# Mutating a nanobody against a bacterial DUF559 domain-containing protein

The target, a bacterial DUF559 domain-containing protein: MTKNKIIPYKPYLKELARELRKNSTIAKVLLWEQIKARRLGFQFHRQVPMDNYIVDFYCHELMLAIEVDGSTHDDEEAVQLDLKRQQKLGNYGVKFLRFEDVDIKNNVENVVKYIEEYIREIE

The starting nanobody, numbered sequentially along its chain: QVQLVESGGALVQPGGSLRLSCAASGFDFKLAILRWYRQAPGKEREWVAGMFSFDNSASYEDSVKGRFTISRDDARNTVYLQMNSLKPEDTAVYYCNVITGYSYWGQGTQVTVSS

Every structure and binding outcome here was computed, not measured.

## L to I at position 31, F to Y at 52, D to N at 55, G to Y at 101

This mutant was predicted to bind more weakly than the starting sequence, and it had no reliable pose. The binder's L31 had rested against target Y114, E117 and Y118, and its F52 against N107, N110 and V111. Its G101 had made a backbone hydrogen bond with target strand residue R98. Reshaping several contacts at once may have spoiled the fit.

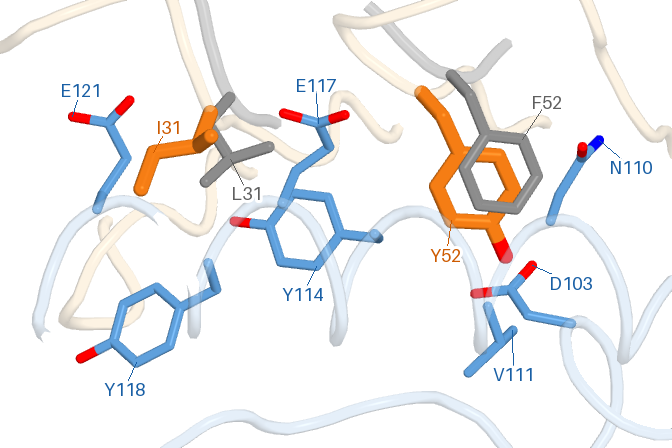
F to Y at 52 and L to I at 31 near target V111 and Y114, with old side chains gray, new ones orange and target residues blue. The close-ups each come from a single predicted structure, whose polar contacts are dashed; only those that persist from model to model count as bonds in the text.

## D to N at position 55, Y to R at 102

Predicted binding was essentially unchanged, so the parent sequence stayed. In CDR2, N55 formed a hydrogen bond to target N110, which the aspartate had only grazed. In CDR3, R102 still touched target L83 and Q86 but lost the tyrosine's hydrogen bond to D82 and its contact with R98. Gain and loss may have cancelled.

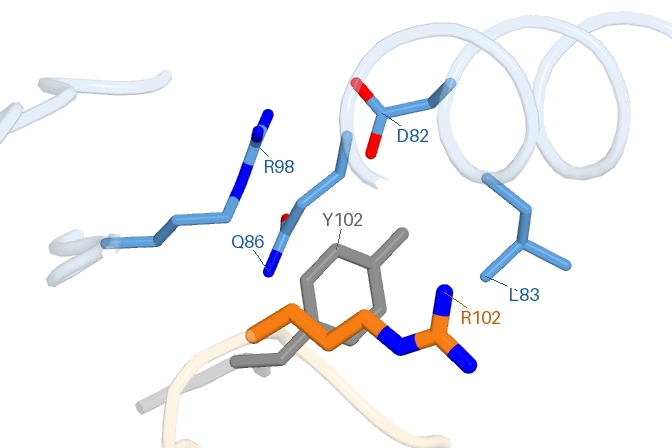
Y to R at 102 beside target D82, L83, Q86 and R98.

## R to I at position 35, F to L at 54, I to Y at 99, G to Y at 101

The calculation disfavored this mutant and could not place it with confidence. Isoleucine could not reproduce the salt bridge from binder R35 to target D103, and two tyrosines added bulk where CDR3 had met the target strand at R98 and F99. Either could have contributed, as could the smaller side chain at 54.

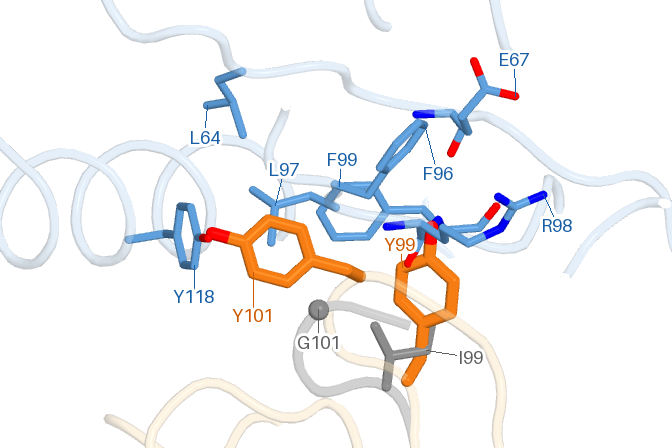
G to Y at 101 and I to Y at 99, overlaid on the parent's pose near target R98 and F99.

## F to L at position 52, I to V at 99, G to H at 101, Y to D at 102

These mutations scored below the parent sequence, leaving the pose uncertain. They shrank the side chains facing target V111 and F99, and put an acid where binder Y102 had hydrogen-bonded to target D82. Lost packing and charge repulsion were both plausible causes.

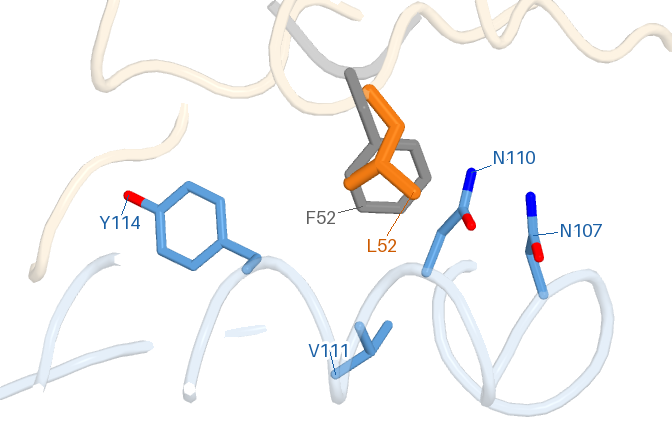
F to L at 52, overlaid on the parent's pose near target N107, N110, V111 and Y114.

## F to L at position 54, S to G at 57, I to Q at 99, Y to R at 102

This mutant was predicted to bind much more tightly and became the parent sequence. Binder G57 traded serine's hydrogen bond to target N110 for a backbone hydrogen bond to N107, perhaps because glycine let the loop approach more closely. Q99 hydrogen-bonded to the backbone of target R98, which isoleucine's side chain could not do.

L54 touched target K113 and E117 instead of K113 and Y114, while R102 made no lasting contact. Elsewhere, binder K30 gained a salt bridge to target E117, W47 reached N106 and F52 reached D103. No single mutation could be credited.

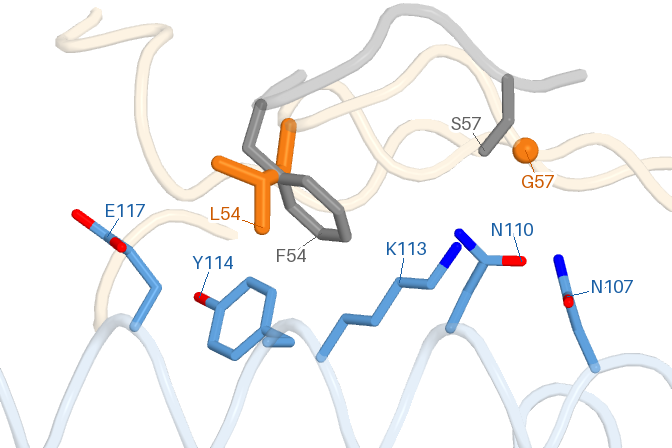
F to L at 54 and S to G at 57 near target N107, N110, K113 and E117.

## K to R at position 30, I to W at 33, R to Y at 35, F to Y at 52

Binding was predicted to weaken sharply, and no dependable pose emerged. Binder I33 had sat against the rings of target F99 and Y114, where tryptophan may have been too large. Tyrosine at 35 also removed the charge that had paired with target D103.

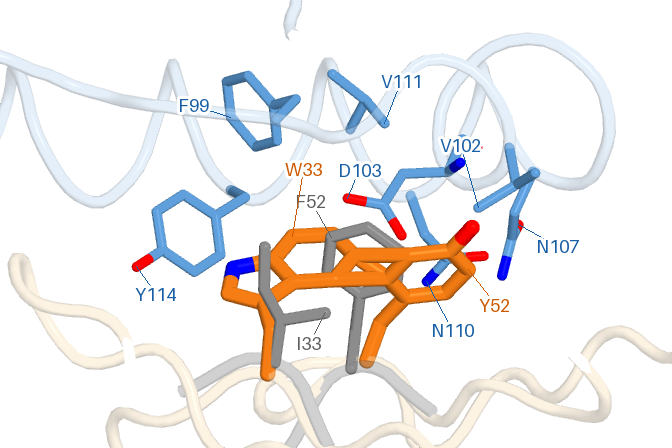
F to Y at 52 and I to W at 33, overlaid on the parent's pose near target F99, D103 and Y114.

## L to A at position 31

This single mutation scored far below the parent sequence, without a trustworthy pose. The CDR1 leucine had covered target Y114, E117 and Y118 while its backbone hydrogen-bonded to Y114. Alanine has the same backbone groups, so the loss pointed to the leucine's hydrophobic bulk.

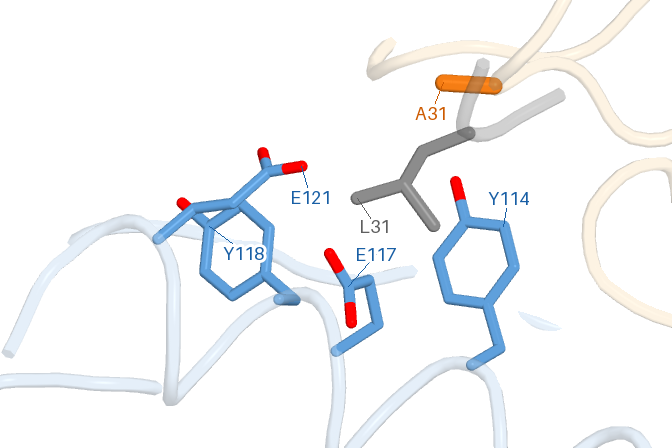
L to A at 31, overlaid on the parent's pose near target Y114, E117 and Y118.

## I to R at position 33, F to L at 52, D to F at 55, G to S at 57

The calculation strongly disfavored this combination and found no convincing pose. Arginine brought a charge to the site against target F99 and Y114, and leucine offered less surface than binder F52. Phenylalanine could not keep binder D55's polar links to target N110 and K113, and serine undid the recently acquired glycine. Their separate costs were unknown.

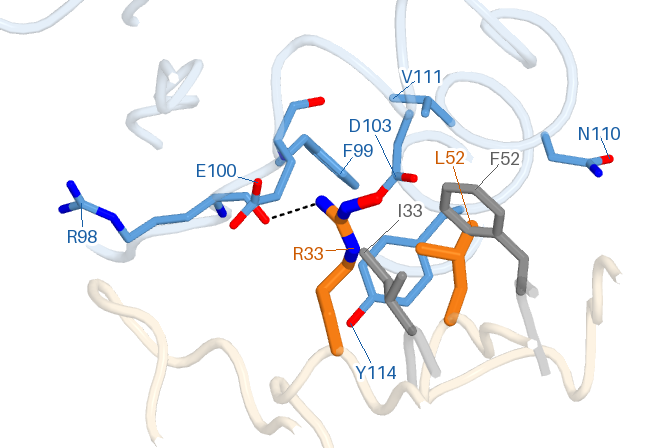
F to L at 52 and I to R at 33 near target F99, V111 and Y114.

## D to N at position 55

On its own, this mutation was predicted to strengthen binding, and it was carried forward. Binder N55 kept the hydrogen bond to target N110 but gave up the salt bridge to K113, while S59 gained contact with target N107. A neutral amide may be cheaper to shield from water than a carboxylate, though the contacts alone did not explain the gain. The same mutation had brought no net benefit earlier, in a different background and paired with another change.

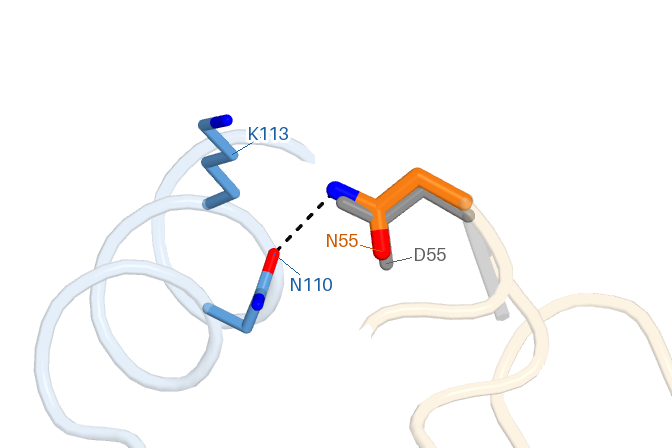
D to N at 55 beside target N110 and K113.

## L to N at position 54, G to H at 57

A much weaker interaction was predicted, with no reliable pose. Binder L54 had leaned on target K113 and E117, whose carbon stems probably suit a hydrophobic partner better than asparagine. Histidine may also have crowded the spot where binder G57 met target N107.

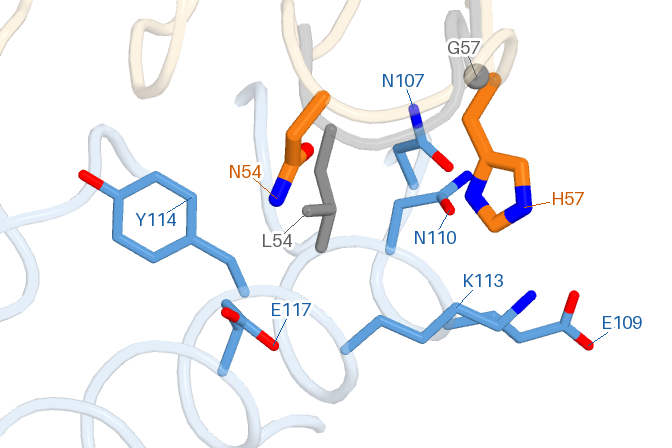
G to H at 57 and L to N at 54, overlaid on the parent's pose near target N107, K113 and E117.

## I to W at position 33, S to D at 59

This pair scored far below the parent sequence and could not be positioned confidently. Tryptophan again may have overfilled the space beside target F99 and Y114, although it was never tested alone. Aspartate added a charge where the small, neutral binder S59 had touched target N106 and N107.

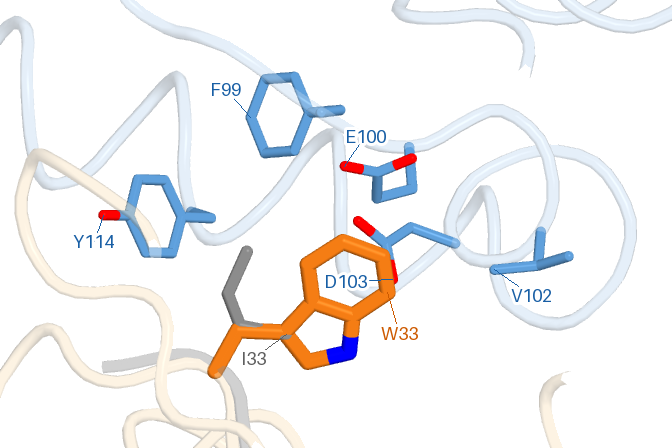
I to W at 33, overlaid on the parent's pose near target F99 and Y114.

## G to T at position 57

The mutant was predicted to bind far more weakly. Binder T57 touched target N110, but the backbone hydrogen bond to N107 disappeared, along with binder S59's contacts to target N106 and N107. A branched side chain probably held this stretch of CDR2 away from the target or restricted its backbone shape.

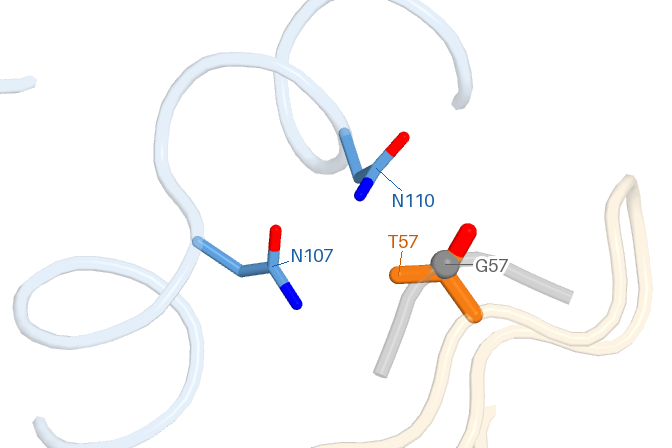
G to T at 57 beside target N107 and N110.

## L to G at position 31, S to H at 59

These changes were heavily disfavored by the calculation, and the nanobody adopted a different pose. Binder G31 made no lasting contact, and H59 hydrogen-bonded to target E121, away from serine's former partners N106 and N107. As with alanine, removing the leucine may have cost an anchor on target Y114.

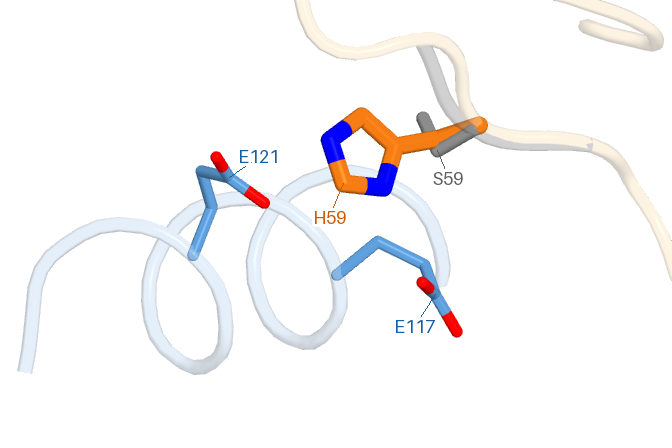
S to H at 59 near target E117 and E121, with the old binder overlaid on the new pose.

## K to R at position 30, N to G at 56, A to T at 58, Q to N at 99

Predicted binding weakened greatly. Binder R30 kept the salt bridge to target E121 but not E117, and N99 still hydrogen-bonded to the backbone of target R98. Position 56 stayed out of contact, and 58 only brushed target N107. Binder L31, G57 and S59 lost their links to target Y118, N107 and N106, respectively, suggesting that modest substitutions had unsettled neighboring contacts.

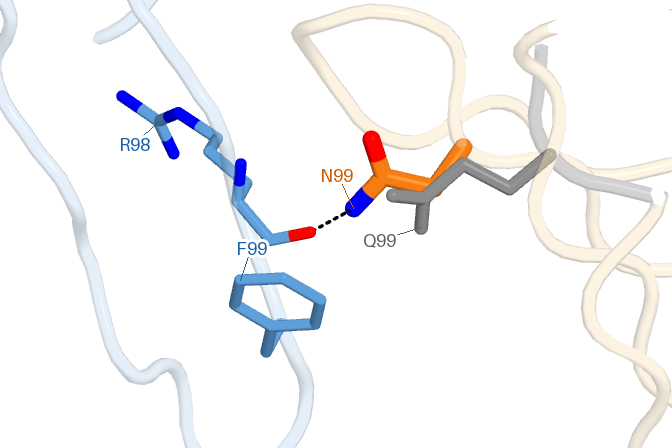
Q to N at 99 beside target R98 and F99.

## L to F at position 54, N to G at 56

The calculation favored this mutant, which became the parent sequence. The restored binder F54 added target Y114 to the leucine's contacts with K113 and E117, and binder F52 gained target F99. G56 made no steady contact but may have helped the loop bend. The broader aromatic packing was a plausible benefit, though the two mutations were not separated.

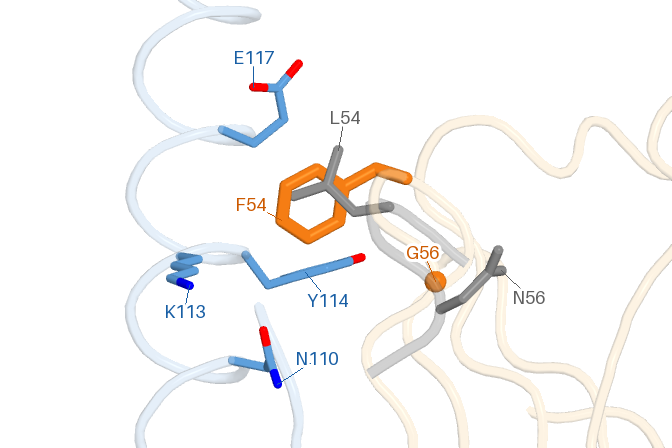
L to F at 54 and N to G at 56 near target N110, K113, Y114 and E117.

## I to E at position 33

This mutation was predicted to weaken binding, and the pose changed. Binder I33 had packed against target F99 and Y114, whereas E33 only skimmed F96, Y114 and Y118. Burying a charge against those aromatic rings was probably too costly.

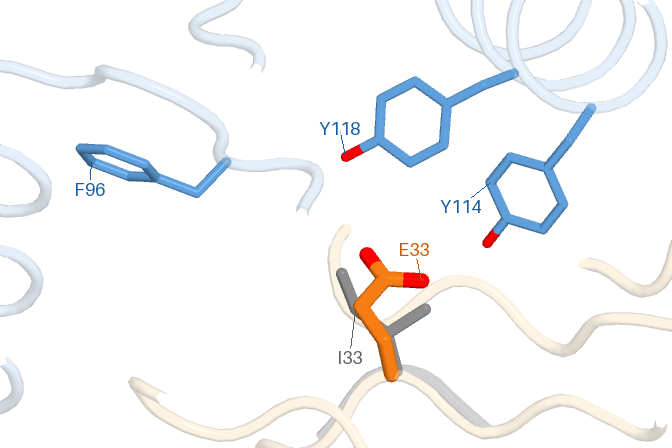
I to E at 33 near target F96, Y114 and Y118, with the old binder overlaid on the new pose.

## K to S at position 30, L to R at 31, R to Y at 35, F to L at 54

The mutant scored far below the parent sequence and had no credible pose. It removed the binder residues that formed salt bridges to target E121 and D103, and replaced two that packed on Y114. The losses probably compounded.

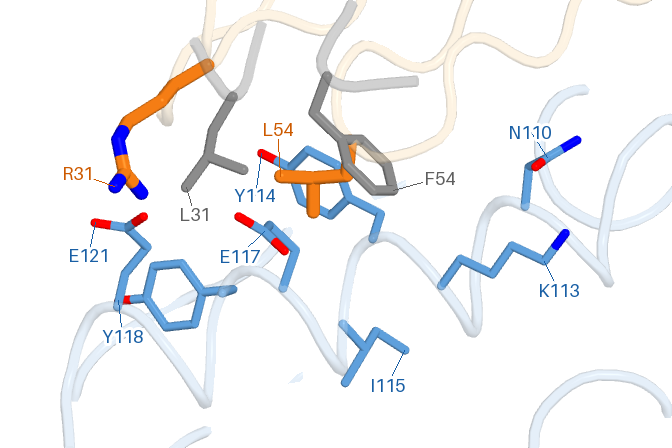
L to R at 31 and F to L at 54, overlaid on the parent's pose near target K113, Y114 and E117.

## What the predictions favor against this target

The best design overall came from L to F at position 54 with N to G at 56: QVQLVESGGALVQPGGSLRLSCAASGFDFKLAILRWYRQAPGKEREWVAGMFSFNGGASYEDSVKGRFTISRDDARNTVYLQMNSLKPEDTAVYYCNVQTGRSYWGQGTQVTVSS

It differed from the start by N55, G56, G57, Q99 and R102, and was predicted to bind much more tightly, with a confidently modelled interface.

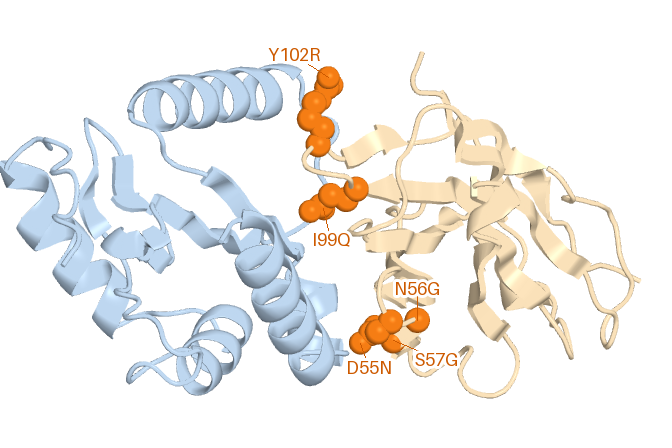
The final complex, with the target pale blue, the binder pale orange and side chains that differ from the start as orange spheres.

The predictions favored hydrophobic coverage of target Y114 and nearby F99 and V111, using leucine at binder position 31, isoleucine at 33 and phenylalanines at 52 and 54. Around that core, binder K30, R35 and framework R45 paired with target E121, D103 and D74, while framework W47 and W105 rested on V102 and T72. These roles rested mainly on modelled contacts, with direct single-mutation support at 31 and 33.

At the polar edges, the calculation favored a neutral asparagine at binder position 55 for target N110, and glycine at 57. The best design also had a small serine at 59 against target N106 and N107, and glutamine at 99 bonding to the R98 backbone.

The clearest changes to avoid were shrinking binder L31, putting an acid at 33 and adding a branched side chain at 57. Tryptophan at 33, or replacing R35, F52 or G101, appeared only in disfavored combinations, so those warnings were less certain.